A helical protein surface that mixes greasy side chains with acids and bases poses a double problem: a binder must cover the nonpolar patches without stranding a charge or setting it against its like. The surface here belongs to a SiaC family regulatory phosphoprotein domain-containing protein from unclassified Bacteroidota, possibly just one domain of it, and the binder is an antibody Fv.

Target sequence: MNTLRIESTEISPKIVYDANKYHFEIIGESRPENVREFYDPVIEWMDNFINEINIEKELNFDFKLEYFNSSSAKYILDILYKLTEYNAKGLIITINWYYEDGDDDMLEAGQEMSRMVSFKFNYVIILD

Starting design: VH: QVQLQESGAELVRPGASVKLSCKASGYTFTFYPMNWVKQRPGQGLEWIGNIIPFLDEINYNQKFKDKATLTVDKSSNTAYIQLSSPTSEDSAVYYCTRLGGDESYWGQGTTLTVSA VL: DIQLTQSPALMSASPGEKVTMTCSASSSVAAMYWYQQKPRSSPKPWIYLTDDLYSGVPARFSGSGSGTSYSLTISSMEAEDAATYYCQQFDYYKLTFGGGTKLELK

Predicted complex (target, then binder):
Amino acid sequence: MNTLRIESTEISPKIVYDANKYHFEIIGESRPENVREFYDPVIEWMDNFINEINIEKELNFDFKLEYFNSSSAKYILDILYKLTEYNAKGLIITINWYYEDGDDDMLEAGQEMSRMVSFKFNYVIILD
Amino acid sequence: QVQLQESGAELVRPGASVKLSCKASGYTFTFYPMNWVKQRPGQGLEWIGNIIPFLDEINYNQKFKDKATLTVDKSSNTAYIQLSSPTSEDSAVYYCTRLGGDESYWGQGTTLTVSA
Amino acid sequence: DIQLTQSPALMSASPGEKVTMTCSASSSVAAMYWYQQKPRSSPKPWIYLTDDLYSGVPARFSGSGSGTSYSLTISSMEAEDAATYYCQQFDYYKLTFGGGTKLELK
């Protein structure tokens, strides 16, 4: 299973989806100029992942987003919906939504996304 | 306190276009899908479609795509459903609703009657 | 679109009886939601995320299931439980309702 690795830029997040190490992470800021071009490879990877995986392990997907604009929100929701599809197909999925201590806006954003996709998130506070 | 206040009951002639409204308060209107649900007398619930304002996205049940037009006015936090060329099959209660997770908010329902 | 089929369409139960009704999906879904509706009222939220009760729902209610098969159970029927119950699911941005199970007091 190939690892998805996208390095961060000033306007786009780092993404590491590594099935061999059970490490799934998006980190940083998301406001890419061409949001479809940035996220289409991620969605494609996720489509291939479920077709090739035969695992009973709990899979943790970490969302460590510092900021995202409205066009990115669409794709972040699509990723989250894909994770609910994994769960519906029998995978044990945990969604970890990280937020800085005192970043009420990011916590609220996670709560809103969770309601939209109808899936419980685990909220993880980032302390010093 | 989330409230969804729907427009009042309507009686229309067949073919006379009708537009029903749902005014939302108590939450950030643009962040959540607004759904419309139809229920004919003695029948079950049918999802018509939704609009997701911050995504500028509208989704329809295929059955209703040629019957219903969903819109929002973000400045007044109001969602609308317009029914084209109403027939007696369109006589029903129409609900607006915000659904998801542990939250479920329903308008009181608007009864539409299409006269014979 | 995903279709939800509820069974039975109509059932009766005496006070104290265990009640189980089912909701079958045409393909796998992530979770099931349930609503209770009484005549002349809007639907009331009852069960979310398959097995969690909305606030105020009596503990005698429970939900279960996964994949394509879900159920709502009342451990001991009470007169006030007579109603129509609808299942509902989300498929990305879309949703569907089942046809309903009408539960009558016997």
């Amino acid at each position: 299973m190939n690892t998805l690795r996208i390095e961060s830029t000033e306007i786009s997040p780092k993404i590491v989806y590594d099935a061999n190490k059970y490490h799934f992470e998006i980190i940083g800021e998301s406001r890419p100029e061409n949001v479809r071009e940035f996220y289409d490879p991620v969605i494609e990877w996720m489509d291939n992942f479920i077709n090739e995986i035969n695992i009973e392990k709990e899979l943790n997907f970490d969302f460590k987003l510092e900021y995202f604009n409205s066009s990115s929100a669409k794709y972040i929701l699509d990723i989250l919906y894909k994770l609910t599809e994994y769960n519906a197909k029998g995978l044990i999925i945990t969604i970890n939504w990280y937020y800085e201590d005192g970043d009420d806006d990011m916590l609220e954003a996670g709560q809103e996304m969770s309601r939209m996709v109808s899936f419980k998130f685990n909220y993880v506070i980032i302390l010093d | 306190q989330v409230q969804l206040q729907e427009s009042g009951a309507e009686l229309v002639r067949p073919g006379a276009s009708v537009k029903l409204s749902c005014k939302a308060s108590g939450y950030t209107f643009t962040f959540y899908p607004m759904n419309w649900v139809k229920q004919r007398p003695g029948q079950g619930l049918e999802w018509i479609g939704n609009i997701i304002p911050f995504l500028d996205e509208i989704n329809y049940n295929q059955k209703f795509k040629d019957k219903a037009t969903l819109t929002v006015d973000k400045s007044s936090n109001t969602a609308y459903i317009q029914l084209s060329s109403p027939t007696s099959e369109d006589s029903a209660v129409y609900y607006c609703t915000r659904l998801g997770g542990d939250e479920s908010y329903w308008g009181q329902g608007t009864t539409l009657t299409v006269s014979a | 679109d995903i279709q939800l089929t509820q069974s039975p369409a109509l059932m009766s139960a005496s006070p104290g009886e265990k009640v189980t009704m089912t909701c079958s999906a045409s393909s796998s879904v992530a979770a099931m939601y349930w609503y209770q509706q009484k005549p002349r009222s809007s639907p009331k939220p009852w069960i979310y995320l398959t097995d969690d009760l909305y606030s105020g729902v009596p503990a005698r209610f429970s939900g279960s299931g996964s994949g394509t098969s879900y159920s709502l159970t009342i451990s001991s029927m009470e007169a006030e439980d007579a109603a129509t119950y609808y299942c509902q699911q989300f498929d990305y941005y879309k949703l569907t309702f089942g046809g309903g199970t009408k539960l009558e007091l016997k």

Every structure and every change in binding described here is a prediction, not a measurement. Numbering runs sequentially along each chain, without an antibody scheme. The starting design is the first running best.

## Step 1: Light-chain positions 52 and 92

Two light-chain swaps come together: aspartate 52 to tyrosine in CDR-L2 and tyrosine 92 to threonine in CDR-L3. Neither old residue has known partners, because the starting design cannot be placed reliably on the target. For this variant, the predicted affinity declines. Its placement is also uncertain, so contacts cannot explain the loss, and neither swap can be blamed alone.

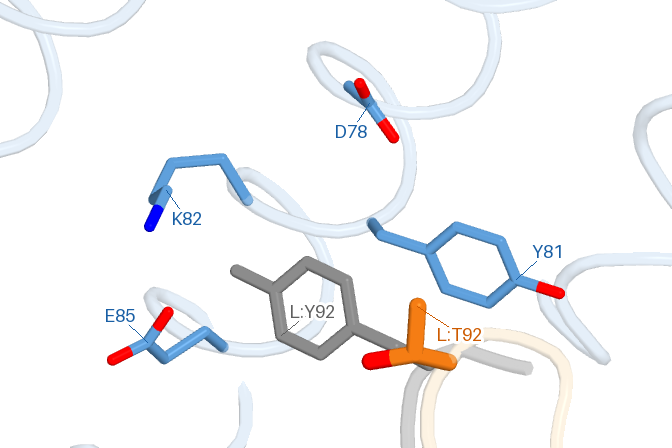
Light-chain tyrosine 92 to threonine near target Asp78, Tyr81, Lys82 and Glu85, with the old side chain gray, the new one orange and target residues blue. Here and below, any dashes link polar atoms that lie close in one sampled model; the text counts only contacts that most of the models share.

## Step 2: Heavy-chain position 31

Heavy-chain phenylalanine 31 to tyrosine adds a hydroxyl to a CDR-H1 ring whose partners are still undefined. The variant is predicted to be less able to bind. A hydroxyl is costly to bury without a partner, but with no dependable pose the cause remains open.

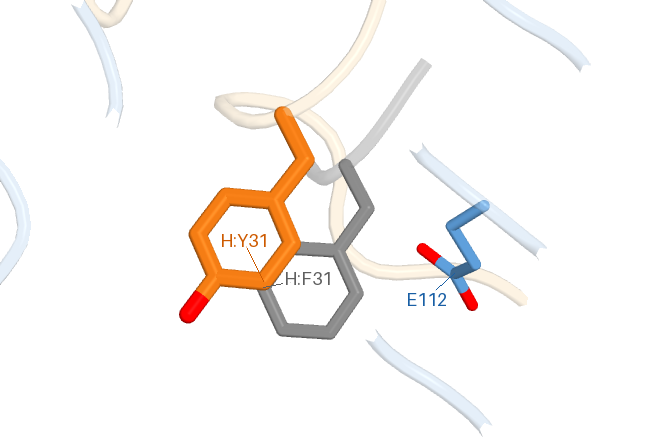
Heavy-chain phenylalanine 31 to tyrosine, with target Glu112.

## Step 3: Heavy-chain position 55

Heavy-chain leucine 55 to aspartate replaces a nonpolar CDR-H2 residue, again of unknown contacts, with an acid. In the model, this seems to hurt binding. No settled pose emerges to show why, and the starting design remains the running best.

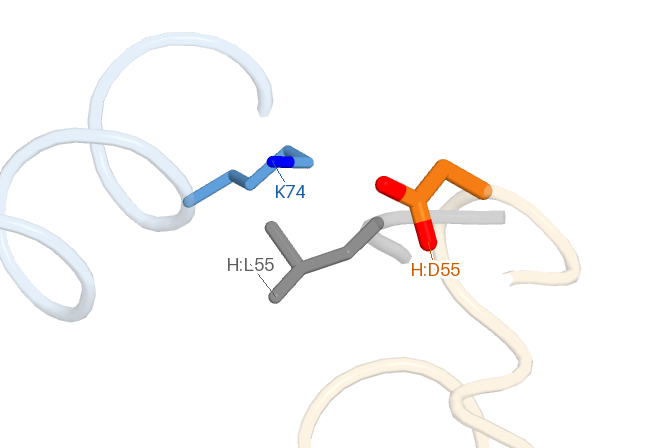
Heavy-chain leucine 55 to aspartate beside target Lys74, with the old binder laid onto the new pose.

## Step 4: Heavy-chain 33 and light-chain 30

Heavy-chain proline 33 to methionine in CDR-H1 accompanies light-chain alanine 30 to serine in CDR-L1. Neither old residue has assignable contacts. The computed affinity improves, and both swaps enter the running best.

A defined pose now appears. Heavy-chain Met33 grazes target Tyr81 and Met116, while light-chain Ser30 lies lightly against target Thr84, Asn87 and Ala88. Flexible methionine plausibly suits the nonpolar patch, and serine the more polar helix end, but the credit cannot be divided.

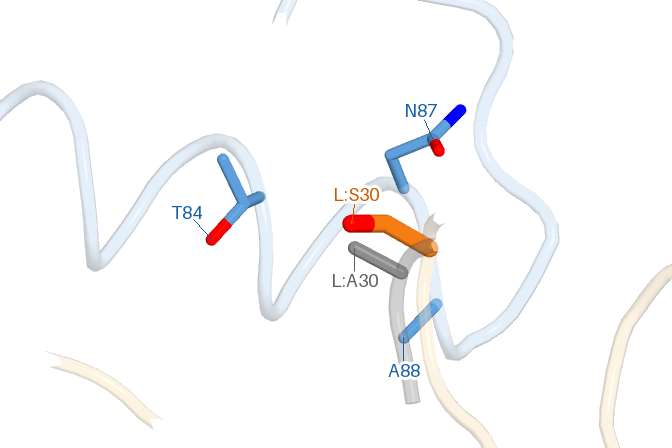
Light-chain alanine 30 to serine, with target Thr84, Asn87 and Ala88.

## Step 5: Heavy-chain position 55

Heavy-chain leucine 55 to aspartate is tried in the new background, where the leucine rests against target Lys74. The variant is predicted to be far less able to bind, and it is dropped.

The defined pose is lost altogether. An acid beside a lysine may look attractive, but lysine carries its charge at the end of a hydrocarbon stem. Leucine probably covers that stem, which a short, strongly hydrated aspartate does poorly.

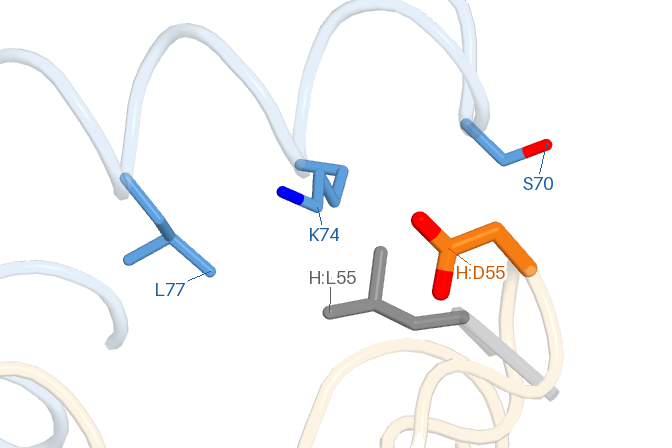
Heavy-chain leucine 55 to aspartate, with target Ser70, Lys74 and Leu77.

## Step 6: Heavy-chain position 32

Heavy-chain tyrosine 32 to serine removes a CDR-H1 ring that lies against target Glu112. By prediction, this seems to help binding, and the variant becomes the running best.

Serine only brushes Glu112, but heavy-chain Arg98 now forms a salt bridge with that acid. Heavy-chain Phe31 gains target Ala109, and heavy-chain Phe54 trades target Met116 for Ser70. The ring may have kept its neighbours from settling into better contacts.

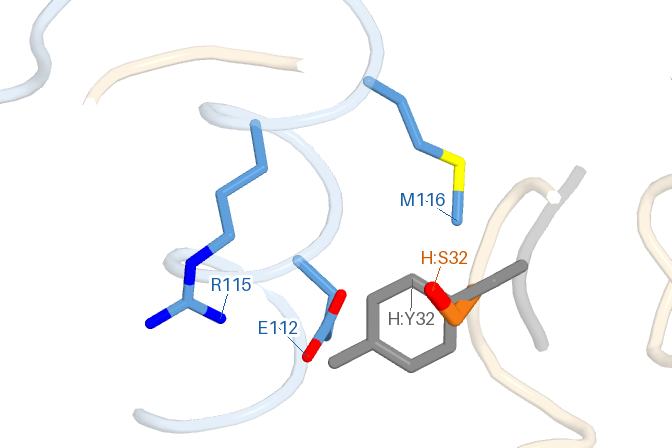
Heavy-chain tyrosine 32 to serine, with target Glu112, Arg115 and Met116.

## Step 7: Light-chain position 92

Light-chain tyrosine 92 to arginine replaces a residue that packs against target Tyr81 and hydrogen-bonds to Lys82 and Glu85. The predicted affinity holds steady, and the running best keeps its tyrosine.

Arginine forms a salt bridge with target Asp78, and the pose shifts. Among other changes, heavy-chain Phe54 moves from target Ser70 to Met113, and heavy-chain Glu103 stops packing against target Arg115. The gains and losses appear to cancel.

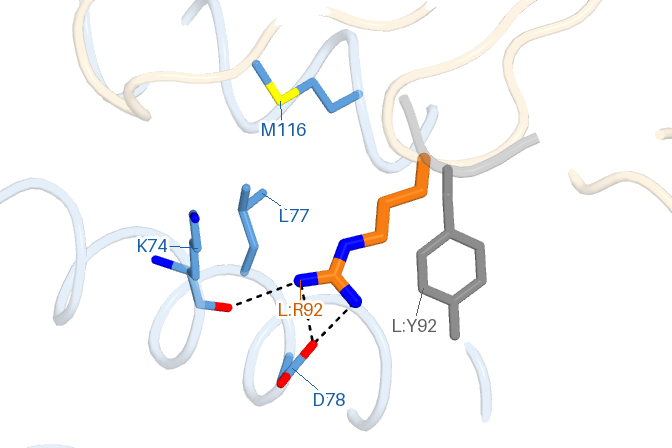
Light-chain tyrosine 92 to arginine near target Lys74, Leu77, Asp78 and Met116, with the old binder laid onto the new pose.

## Step 8: Heavy-chain position 57

Heavy-chain glutamate 57 to lysine reverses a CDR-H2 charge at the fringe of target Lys74. The variant is expected to be less able to bind, and it is set aside.

The new lysine finds no lasting partner, probably because Lys74 repels it. Farther away, light-chain Tyr92 exchanges its hydrogen bonds to target Lys82 and Glu85 for one to Asp78.

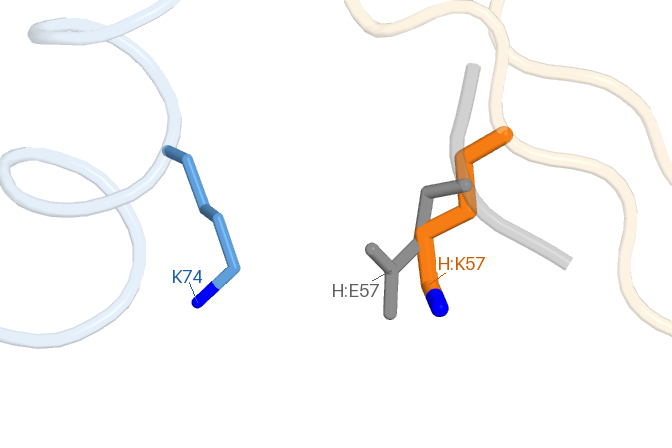
Heavy-chain glutamate 57 to lysine, with target Lys74.

## Step 9: Light-chain positions 49 and 52

Light-chain leucine 49 to serine is paired with light-chain aspartate 52 to glutamate. Both old CDR-L2 residues engage target Lys120, the leucine by packing and the aspartate by a salt bridge. In the calculation the pair seems binding-neutral, and it is not carried forward.

Neither replacement holds a steady contact, and light-chain Tyr33 loses its hydrogen bond to target Ser118. This target loop may contribute little, since exposed polar contacts often gain little over contact with water.

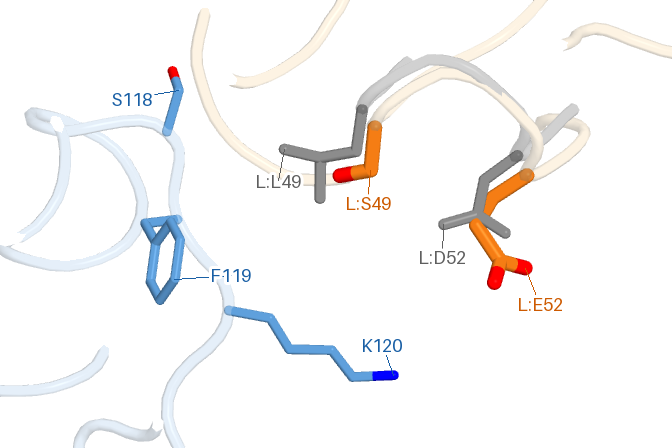
Light-chain leucine 49 to serine and aspartate 52 to glutamate, with target Ser118, Phe119 and Lys120.

## Step 10: Heavy-chain position 101

Heavy-chain glycine 101 to proline stiffens CDR-H3 where it skims target Arg115 and Ser118. The modelled affinity declines, so the glycine stays.

Proline packs against target Gln111 and Arg115, but the pose shifts. Heavy-chain Ser32 gains hydrogen bonds, while heavy-chain Phe31, Phe54 and Glu103 lose their packing against target Glu112, Ser70 and Arg115, respectively. The loop may need a backbone shape that proline forbids.

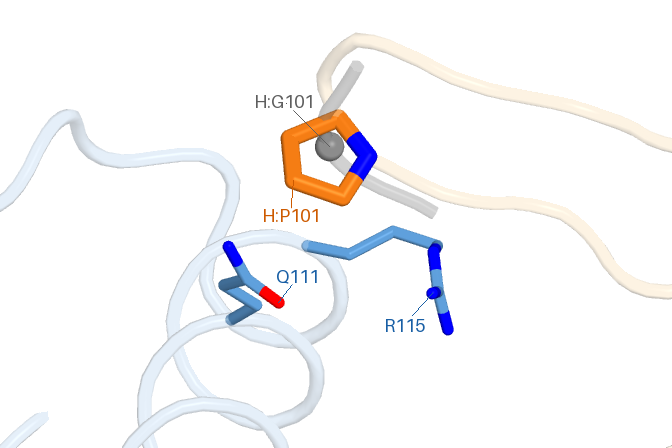
Heavy-chain glycine 101 to proline near target Gln111 and Arg115, with the old binder laid onto the new pose.

## Step 11: Heavy-chain position 100

Heavy-chain glycine 100 to glutamine adds a side chain at the neighbouring position, which also skims target Arg115 and Ser118. The variant is predicted to be less able to bind and is not kept.

Glutamine makes only glancing contact with target Glu108 and Arg115. The pose shifts, and the salt bridge from heavy-chain Glu103 to Arg115 breaks. Added bulk probably displaces the loop while offering little in return.

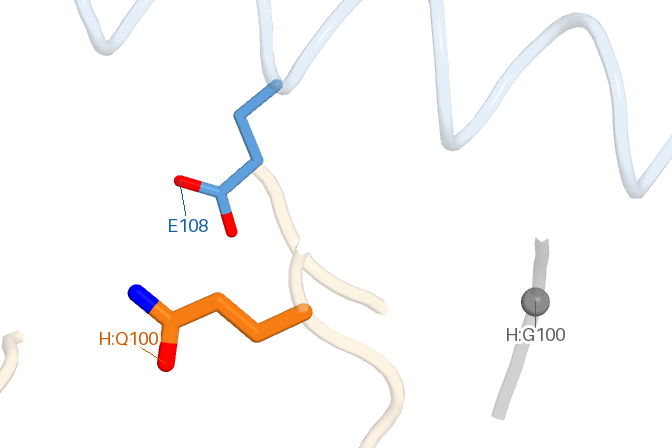
Heavy-chain glycine 100 to glutamine near target Glu108, with the old binder laid onto the new pose.

## Step 12: Heavy-chain position 55

Heavy-chain leucine 55 to isoleucine moves the branch point of a side chain that now lies against target Ala73 and Lys74. In the model, this seems to help binding, and isoleucine joins the running best.

It touches the same two residues, while heavy-chain Ser32 gains a hydrogen bond to target Glu112. The contacts do not fully explain the gain. Isoleucine may fit the helix more snugly while keeping the nonpolar character that aspartate lacks.

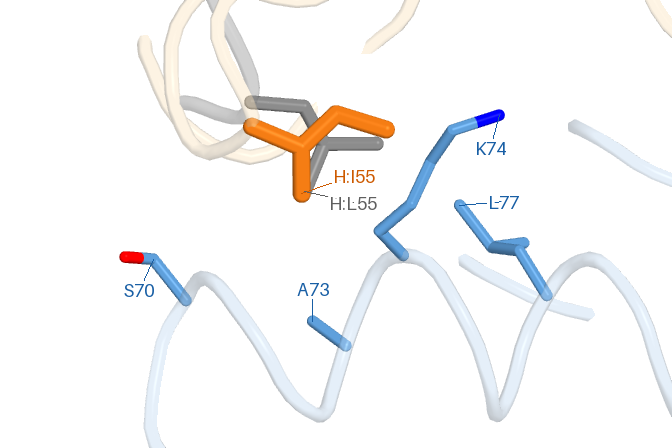
Heavy-chain leucine 55 to isoleucine, with target Ser70, Ala73, Lys74 and Leu77.

## Step 13: Light-chain position 92

Light-chain tyrosine 92 to aspartate puts an acid in place of the ring resting on target Tyr81. The predicted affinity declines sharply, and the swap is discarded.

Aspartate keeps no steady contact. Despite some new contacts elsewhere, heavy-chain Ser32 loses its hydrogen bond to target Glu112, and heavy-chain Met33 leaves target Met116. Aspartate is probably too short to cover Tyr81 and poorly matched to target Asp78 and Glu85, which would explain why the long, positive arginine fares better.

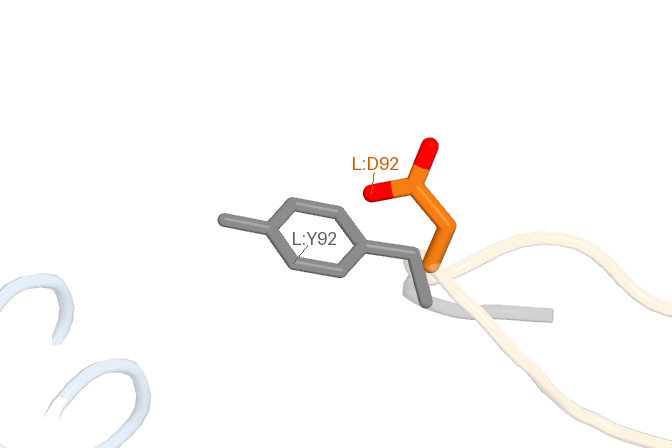
Light-chain tyrosine 92 to aspartate, with the old binder laid onto the new pose and no target residue close enough to draw.

## Step 14: Heavy-chain position 57

Heavy-chain glutamate 57 to phenylalanine replaces an acid that now both packs against target Lys74 and forms a salt bridge with it. The variant is expected to be about as able to bind, and the running best is unchanged.

The ring preserves the packing. Heavy-chain Ile55 gains target Ser70, while light-chain Tyr93 loses its hydrogen bond to Lys74. The salt bridge thus appears replaceable: Lys74 seems to accept an acid or a ring, but not another lysine.

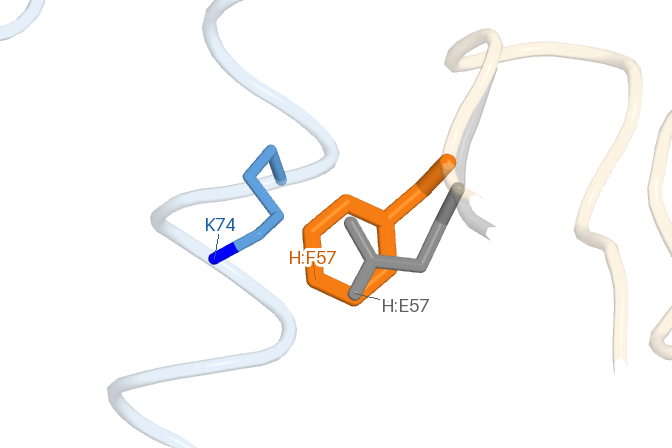
Heavy-chain glutamate 57 to phenylalanine, with target Lys74.

## Step 15: Heavy-chain 28 and light-chain 92

Heavy-chain threonine 28 to serine comes with light-chain tyrosine 92 to arginine. The threonine has no steady target contact, and the tyrosine packs against target Tyr81. By prediction, the pair seems to hurt binding, and neither swap is kept.

Ser28 makes no lasting contact either. Arginine packs against Tyr81, makes a backbone hydrogen bond with it and forms a salt bridge with target Glu85, but it also approaches the like charge of target Lys82. Light-chain Ser30 loses target Asn87 and Ala88. These costs may outweigh the gains, although arginine alone is neutral in the earlier background and cannot be singled out.

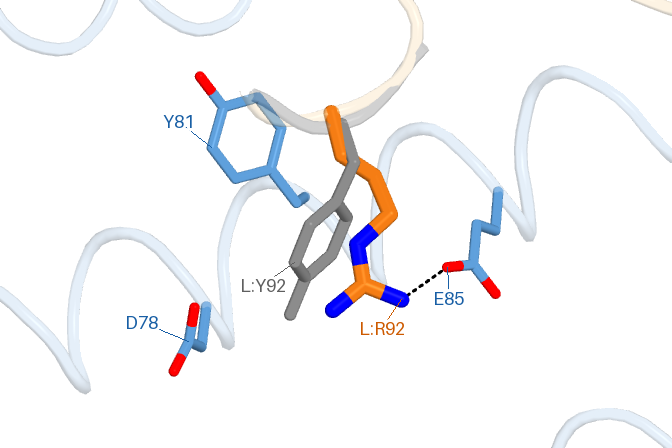
Light-chain tyrosine 92 to arginine, with target Asp78, Tyr81 and Glu85.

## The resulting design

The overall best is the design from step 12. It carries heavy-chain Ser32, Met33 and Ile55 and light-chain Ser30, has a confidently modelled interface, and is predicted to bind far better than the starting design.

Final design: VH: QVQLQESGAELVRPGASVKLSCKASGYTFTFSMMNWVKQRPGQGLEWIGNIIPFIDEINYNQKFKDKATLTVDKSSNTAYIQLSSPTSEDSAVYYCTRLGGDESYWGQGTTLTVSA VL: DIQLTQSPALMSASPGEKVTMTCSASSSVSAMYWYQQKPRSSPKPWIYLTDDLYSGVPARFSGSGSGTSYSLTISSMEAEDAATYYCQQFDYYKLTFGGGTKLELK

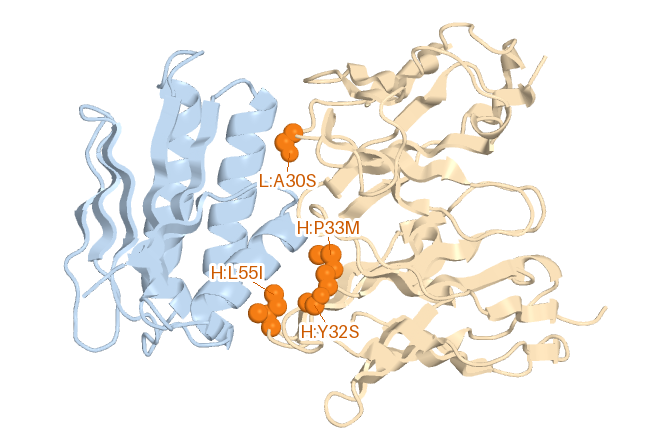
The final complex, with the target pale blue, the binder pale orange and the side chains that differ from the start as orange spheres.

## What the target asks of a binder

The predictions favor nonpolar cover for the target's helices. Heavy-chain Phe31 lies against target Phe68, Ala109, Glu112 and Met113, heavy-chain Met33 and Ile52 against Met116, and heavy-chain Phe54 against Asn69, Ser70 and Ala73. Heavy-chain position 55 is best served by a branched hydrocarbon over target Ala73 and Lys74, with isoleucine ahead of leucine. Light-chain Tyr92 and Tyr93 cover target Tyr81, and Tyr93 also hydrogen-bonds to Lys74 and Asp78.

Around this packing, the predictions favor a small serine at heavy-chain 32, which leaves room for heavy-chain Arg98 to pair with target Glu112. Heavy-chain Glu103 pairs with target Arg115, and either an acid or an aromatic ring at heavy-chain 57 suits target Lys74. The light-chain contacts with target Lys120 appear more forgiving.

The predictions disfavor aspartate at heavy-chain 55 or light-chain 92 most strongly. They also weigh against lysine at heavy-chain 57, and against bulk or stiffness in place of heavy-chain Gly100 and Gly101.